# Fitting a minibinder to a RelE/ParE family toxin

The target is a bacterial RelE/ParE family toxin from a type II toxin-antitoxin system. The site consists of a strand near its N terminus, a short loop and two helical stretches, with hydrophobic side chains flanked by charged ones.

Target sequence: MNLRILVSAIEDLDLGRLFYERQGEGLGAYFLNSLFSEIDSLILYAGIHRKVFGYHRLIARRFPYGVYYRVEDDEVVVVWRVLDLRRSPARIRREVEG

Starting binder, 84 residues: SKFSEFEVLKRMIEIFNKQNSKKFKGMRKIIIRMIVNNKDLSLEERAELVKSFKDKEVREEALENLKKVLSEEEYEELLKLYEE

Predicted complex (target, then binder):
Amino acid sequence: MNLRILVSAIEDLDLGRLFYERQGEGLGAYFLNSLFSEIDSLILYAGIHRKVFGYHRLIARRFPYGVYYRVEDDEVVVVWRVLDLRRSPARIRREVEG
Amino acid sequence: SKFSEFEVLKRMIEIFNKQNSKKFKGMRKIIIRMIVNNKDLSLEERAELVKSFKDKEVREEALENLKKVLSEEEYEELLKLYEE
């Protein structure tokens, strides 16, 4: 299983990094390391997560974030967005759907 | 909007470099795996991405992983591109 990460998801991750770094020195780095570890797990576990808004959603264990992804051609995991789950469901839907 | 894999990886490495990246094994692992395993990247693109890591230790790790998957001829070509 190969992994692709869209630019939108990379920018989402950087936004989260900035948010947590403002709360404490080093928390942004901890956030990134934790989120990328969850994303790495998709090489083994892609497809088992429940779909929301037409995308599989991995709920991160240490931060209130959802990793929204699809499996394309049964061979590639494409990470579309990485979004703060504390946002309203309507906002999340809008951002995931484009 | 979709960007090339090269452009995505350049952006990821930029973010990684800002983080004093030696200590962030999860992000480092994913970036290196994407450079190594992505069939859409040329040897020239792979060499350029590896060169863009600020940390020599990370660059060496990436090259070591590329050596494991490339033929001897491909790896020698990669090294020529990397050293330019």
């Amino acid at each position: 299983m190969n992994l692709r990460i869209l630019v939108s998801a990379i920018e989402d991750l950087d936004l989260g990094r900035l948010f947590y770094e403002r709360q404490g020195e080093g928390l942004g780095a901890y956030f990134l390391n934790s989120l990328f570890s969850e994303i790495d797990s998709l090489i083994l576990y892609a497809g088992i997560h429940r779909k929301v808004f037409g995308y599989h959603r991995l709920i991160a264990r240490r931060f209130p974030y959802g990793v929204y992804y699809r499996v394309e051609d049964d061979e590639v995991v494409v990470v579309w967005r990485v979004l703060d789950l504390r946002r309203s469901p309507a906002r999340i839907r809008r951002e995931v759907e484009g | 909007s979709k960007f090339s894999e090269f452009e995505v990886l350049k952006r990821m490495i930029e973010i990684f470099n800002k983080q004093n990246s030696k200590k962030f094994k999860g992000m480092r692992k994913i970036i290196i795996r994407m450079i190594v395993n992505n069939k859409d990247l040329s040897l020239e693109e792979r060499a350029e991405l590896v060169k863009s890591f600020k940390d020599k230790e990370v660059r060496e790790e990436a090259l070591e992983n590329l050596k494991k998957v490339l033929s001897e001829e491909e790896y020698e070509e990669l090294l020529k591109l990397y050293e330019e």

Every structure and binding outcome here comes from computation, not experiment.

At the start, the binder's first helix reaches from R4 on the target's strand to target I10, E11, D14 and F36. Its second helix lies along target N33, F36, D40 and I43, and the connecting loop touches target R17, A29 and L32. Each mutant is built from the best design so far, called the baseline, and compared with it. All changes are in the binder.

## The charged and polar flanks

The first mutant carries R11->F in the first helix, where the arginine forms salt bridges with target E11 and D14. Against the baseline, it roughly ties on predicted affinity. The phenylalanine rests against target I10, the bridges are gone, and binder Q19 loses contact with target L32. New hydrophobic contact may offset the lost charge pairing. R11 stays.

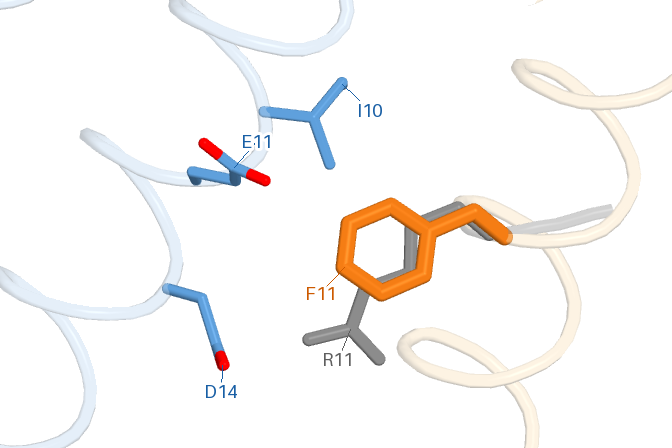
R11->F beside target I10, E11 and D14, with the old side chain gray, the new one orange and target residues blue. Only one of the repeated predictions is pictured each time, with dashes for its possible hydrogen bonds; some don't hold up in repeat predictions, and the text doesn't count them.

In the second helix, K29->Y replaces a lysine that forms a salt bridge with target D40. Predicted affinity after this change stands below that of the baseline. The mutant cannot be placed reliably on the target, so the tyrosine's contacts are unknown. Losing a positive charge beside the aspartate is a plausible cause, and K29 is kept.

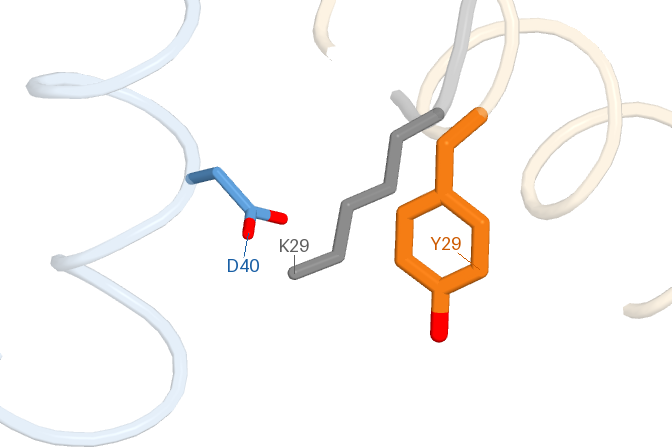
K29->Y beside target D40.

K25->N puts a shorter, neutral side chain at the start of the second helix, where the lysine only grazes target N33. When it is introduced, the modelled complex is about as tight as before. The asparagine makes equally faint contact, which suggests that neither side chain contributes much. The baseline is unchanged.

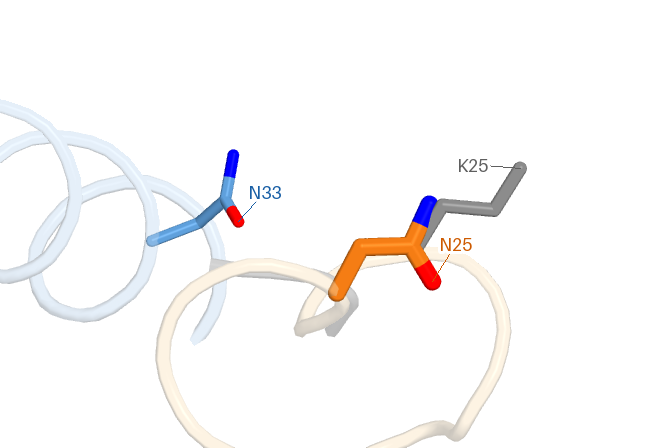
K25->N beside target N33.

## The hydrophobic center and the strand

I30->R places a long, charged side chain where the second helix's isoleucine lies against target F36 and D40. The prediction is that this weakens binding, and no dependable bound arrangement emerges. Although arginine might seem a natural partner for target D40, the position probably needs a nonpolar surface against F36, where shielding a charge from water would be costly. I30 stays.

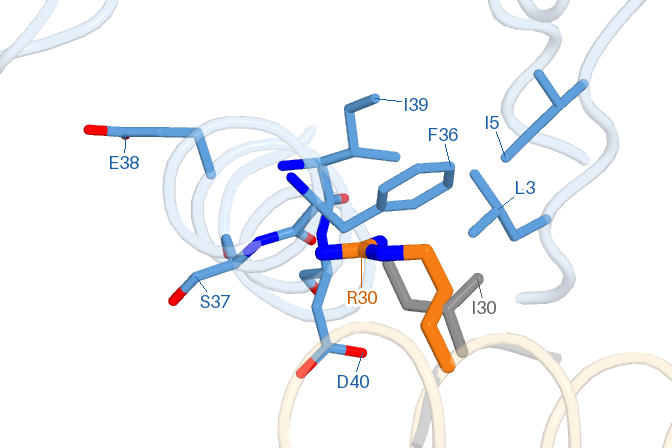
I30->R among target L3, I5, F36, I39 and D40.

V8->S swaps a hydrophobic side chain in the first helix for a small polar one. The valine only brushes target I5, V7 and I10. Against the baseline, this mutant wins on predicted affinity. The serine hydrogen-bonds to the target backbone at I5 and V7. Binder F3 moves from target V7 to R4 and L6, and binder M12 gains target I5, although binder G26 loses its backbone hydrogen bond to target N33. The likely lesson is that backbone groups offer polar partners even among hydrophobic residues. S8 joins the baseline.

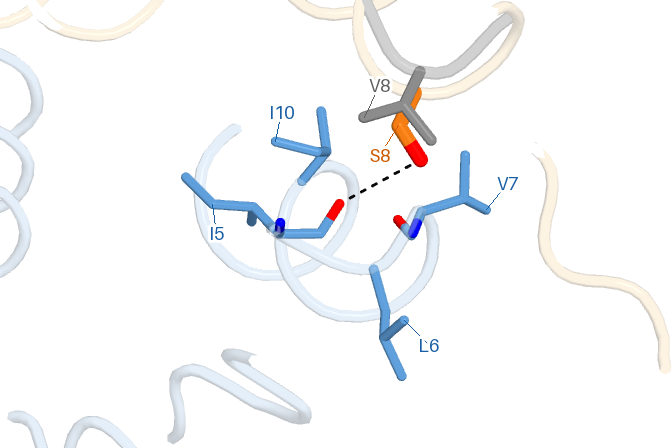
V8->S beside target I5, L6, V7 and I10.

The next mutant combines Q19->R in the connecting loop with I30->L. The glutamine now makes only glancing contact with target R17, A29 and L32, while the isoleucine still meets target F36 and D40. Computed affinity after the pair stands below that of the baseline, and the complex is too uncertain to read contacts from. Repulsion from target R17 or a poor fit of leucine could be responsible, but the effects cannot be separated. Neither change is kept.

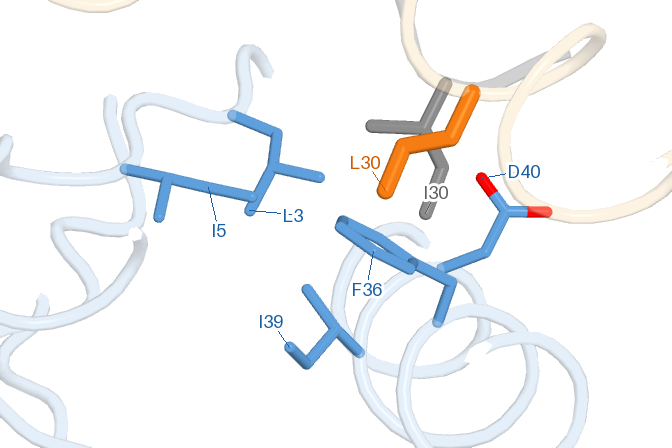
I30->L among target L3, I5, F36, I39 and D40.

I30->M alone replaces the branched side chain against target F36 and D40 with a longer, flexible one. When it is introduced, the modelled complex is tighter. Methionine keeps those contacts and reaches target L3 on the strand, while binder F3 loses target R4. It probably helps by extending the packing while staying nonpolar, unlike arginine. M30 is carried forward.

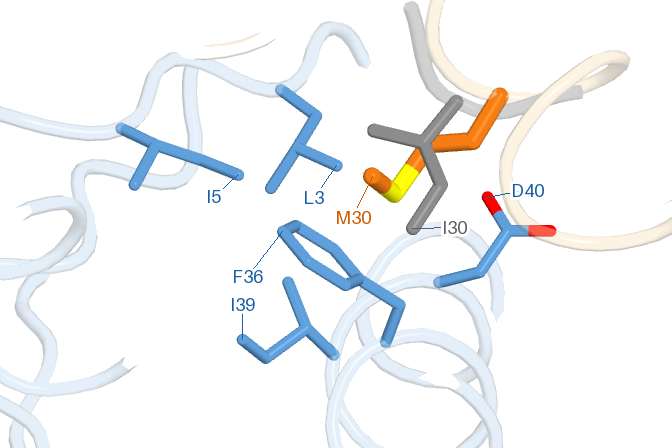
I30->M among target L3, I5, F36, I39 and D40.

## Around the connecting loop

F24->V shrinks a loop residue whose ring rests on target A29, L32 and N33. The prediction is that this strengthens binding greatly. Valine retains only the contact with target A29, but binder I15 now meets target L32, binder F3 regains target R4, and binder G26 recovers its backbone hydrogen bond to target N33. The bulky ring may have kept the rest of the binder from settling, so a side chain's own contacts can be a poor guide to its worth. V24 enters the baseline.

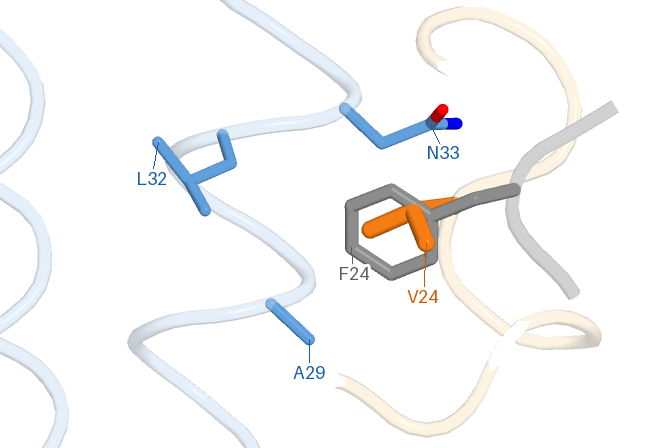
F24->V beside target A29, L32 and N33.

S8->P and V24->L come together. In this baseline, the serine hydrogen-bonds to the backbone of target I5 and the valine touches target A29. The mutant loses heavily on predicted affinity. Proline contacts target I10, leucine contacts target A29 and N33, and the binder shifts. Its E5, M12 and I15 gain target V7, D14 and R17 respectively, while its F3 leaves target R4 and L6 and its R11 leaves target I10. Proline cannot supply serine's hydrogen bond and may distort the helix, and leucine may crowd the loop. Neither can be blamed alone, and S8 and V24 both stay.

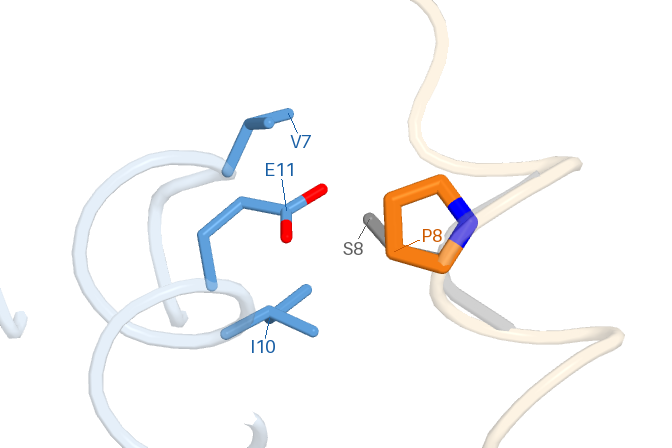
S8->P beside target V7, I10 and E11.

K18->F, at the end of the first helix, removes a positive charge lying close to the positive target R17. Predicted affinity after this change stands below that of the baseline. The ring hardly reaches the arginine. Relieving repulsion would normally help, so the contacts do not explain the result. K18 remains.

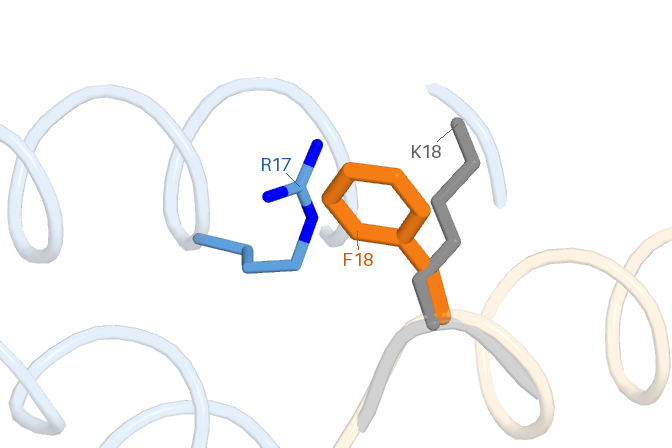
K18->F beside target R17.

K18->M removes the same charge near target R17, this time alongside R33->E in the second helix, where the arginine forms a salt bridge with target D40. When both are introduced, the modelled complex is weaker. Methionine only skims target D14 and R17, the glutamate puts a negative charge beside target D40, and binder I15 loses target L32. Turning attraction into repulsion is a likely cost, but replacing K18 was also unfavorable in the previous mutant, so either change may contribute. Both are dropped.

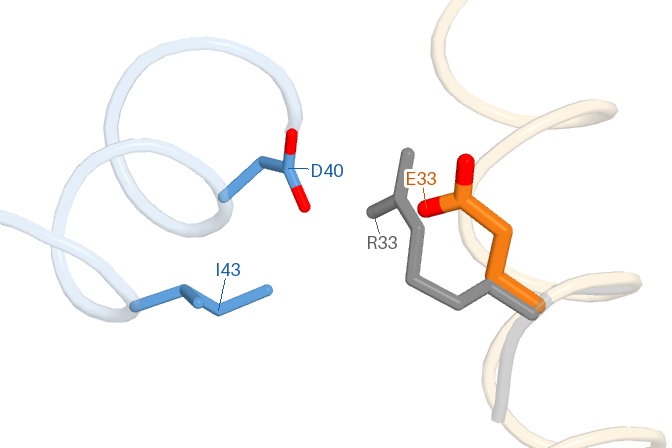
R33->E beside target D40 and I43.

## Along the helical faces

G26->A adds a methyl group early in the second helix, where the glycine's backbone hydrogen-bonds to target N33. The expectation from the model is that this strengthens binding. Alanine keeps the hydrogen bond and nestles against target S37. Binder M30 gains target I39, while binder I15 loses target L32. The methyl probably fills a small gap, and alanine also favors a helix more than glycine does. A26 is adopted.

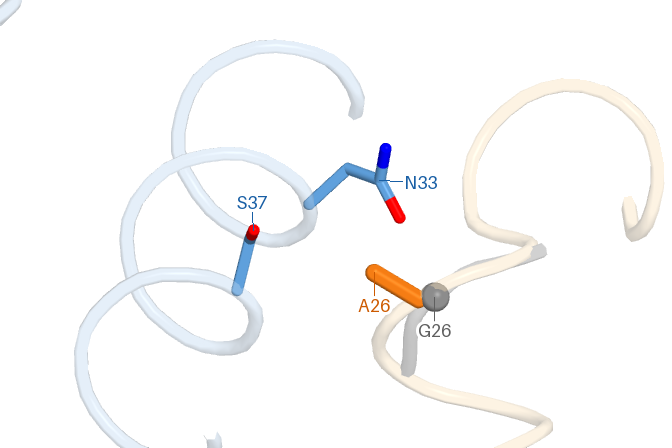
G26->A beside target N33 and S37.

R11->K keeps the positive charge of an arginine that now touches target I10 as well as bridging to E11 and D14. Against the baseline, the mutant about ties on computed affinity. Lysine holds the contact with target I10 but forms no salt bridge. Binder I15 regains target L32, and binder M30 loses target I39. As with phenylalanine, the bridges appear dispensable. The baseline keeps R11.

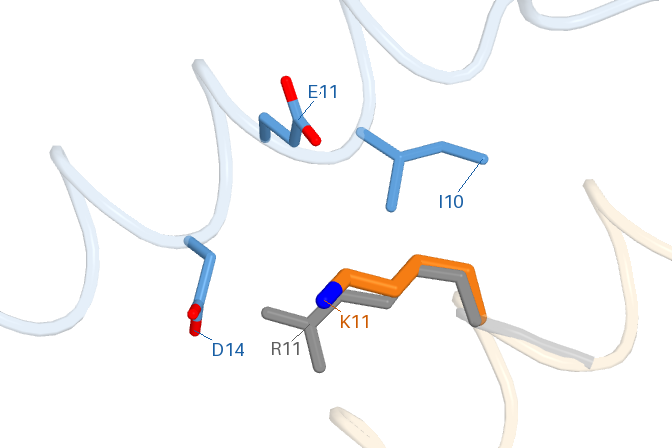
R11->K beside target I10, E11 and D14.

K25->P and M30->V alter the second helix together. The lysine now makes a backbone hydrogen bond to target N33, and the methionine contacts target L3, I5, F36, I39 and D40. Predicted affinity after these changes stands above that of the baseline. Proline sits against target N33, and valine keeps only target F36 and D40. Binder A26 gains packing with target F36 and binder K29 with target D40, while binder E5 forms a salt bridge with target R4. Proline often suits the first turn of a helix, and a smaller residue at position 30 may let the helix sit closer. The credit belongs to the pair, and both are carried forward.

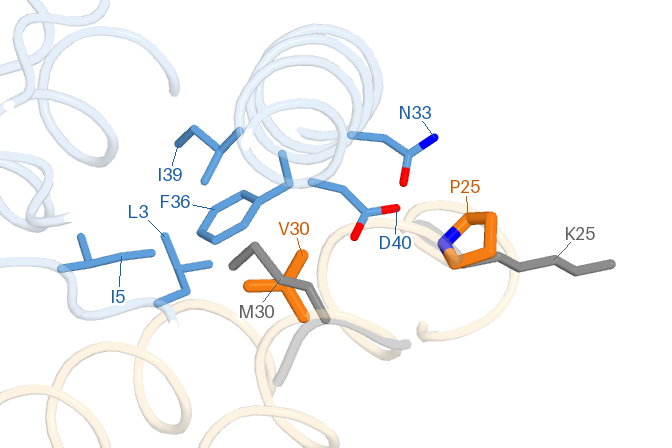
K25->P and M30->V with target L3, I5, N33, F36, I39 and D40.

## Near the target's N terminus

N37->H changes a residue late in the second helix that lies just within reach of target N2. When it is introduced, the modelled complex is essentially no different in strength. Histidine touches target N2 just as lightly, so the position is probably too peripheral for this swap to matter. N37 stays.

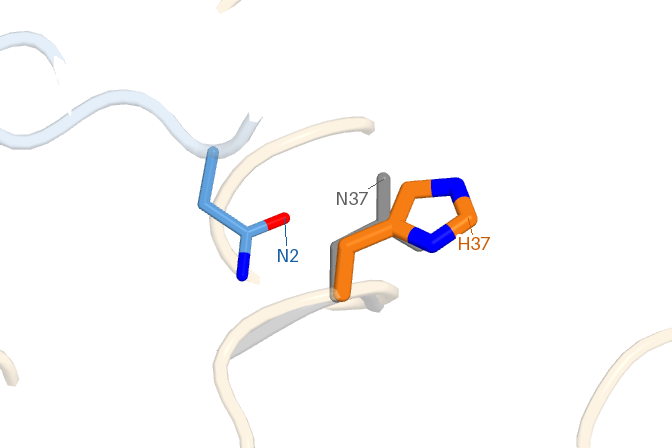
N37->H beside target N2.

E7->Q and R11->Y both fall in the first helix. The glutamate has no consistent target partner, while the arginine contacts target I10 and pairs with E11 and D14. The prediction is that binding is about unchanged. Glutamine also finds no lasting partner, tyrosine lies against target I10 and E11, and binder F3 loses target R4, I5 and L6. Ring packing may compensate for the losses, in keeping with the earlier tolerance at position 11. Neither change is adopted.

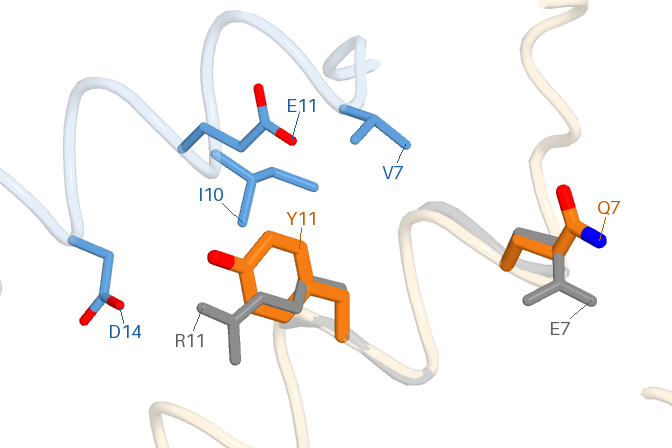
E7->Q and R11->Y with target V7, I10, E11 and D14.

E5->M replaces a first-helix glutamate that both lies against target R4 and forms a salt bridge with it. Against the baseline, the mutant comes out about level on predicted affinity. Methionine preserves the packing without the charge pair, and binder F3 loses target I5. This salt bridge seems to add little as long as a long side chain covers the arginine. E5 stays.

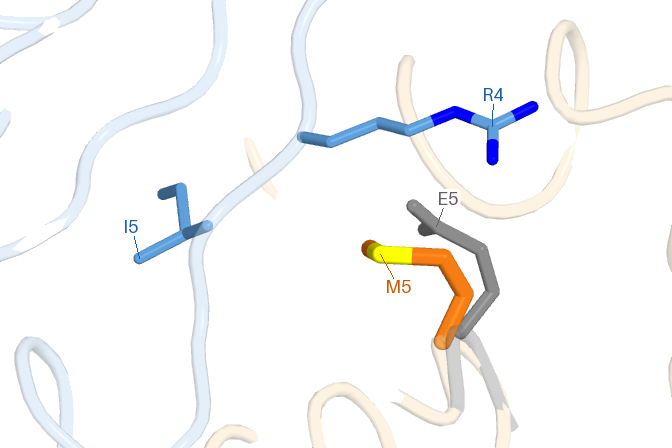
E5->M beside target R4 and I5.

## The whole interface

The best design carries V8->S, F24->V, K25->P, G26->A and I30->V. It is predicted to bind far better than the starting binder, and its interface is modelled with confidence.

Final sequence: SKFSEFESLKRMIEIFNKQNSKKVPAMRKVIIRMIVNNKDLSLEERAELVKSFKDKEVREEALENLKKVLSEEEYEELLKLYEE

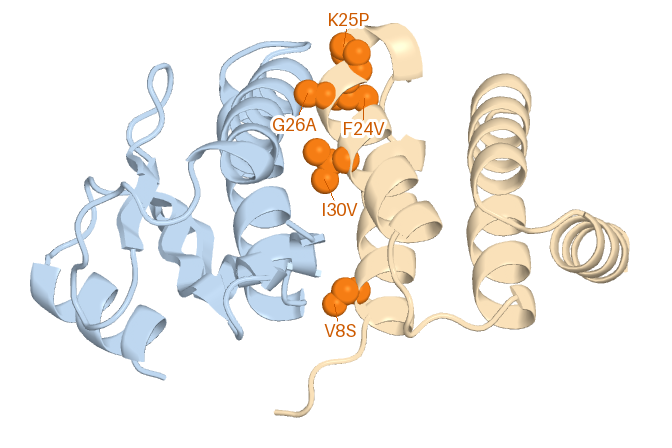
The whole final complex, with the target pale blue, the binder pale orange and side chains that differ from the start as orange spheres.

The predictions favor a nonpolar center around target F36, supplied by binder M12, A26, M27 and V30, with binder F3 and M34 covering the strand. The roles of F3, M12, M27 and M34 rest on modelled contacts alone, since none is changed. Binder position 30 suits methionine, or valine when paired with proline at 25. Position 8 favors serine, which can hydrogen-bond to the target backbone. Near the connecting loop, compact nonpolar side chains do best, with valine at 24 giving the largest predicted gain and alanine at 26 adding to it.

At the flanks, the predictions favor keeping binder K29 and R33 positive beside target D40, and retaining K18 for reasons the contacts leave unclear. Binder positions 5, 7, 11 and 37 tolerate the changes tried. The predictions argue against arginine at 30 and against an aromatic ring at 18, 24 or 29. With less certainty, because each appears only in a double mutant, they also discourage proline at 8, leucine at 24, a negative charge at 33, and arginine at 19 combined with leucine at 30.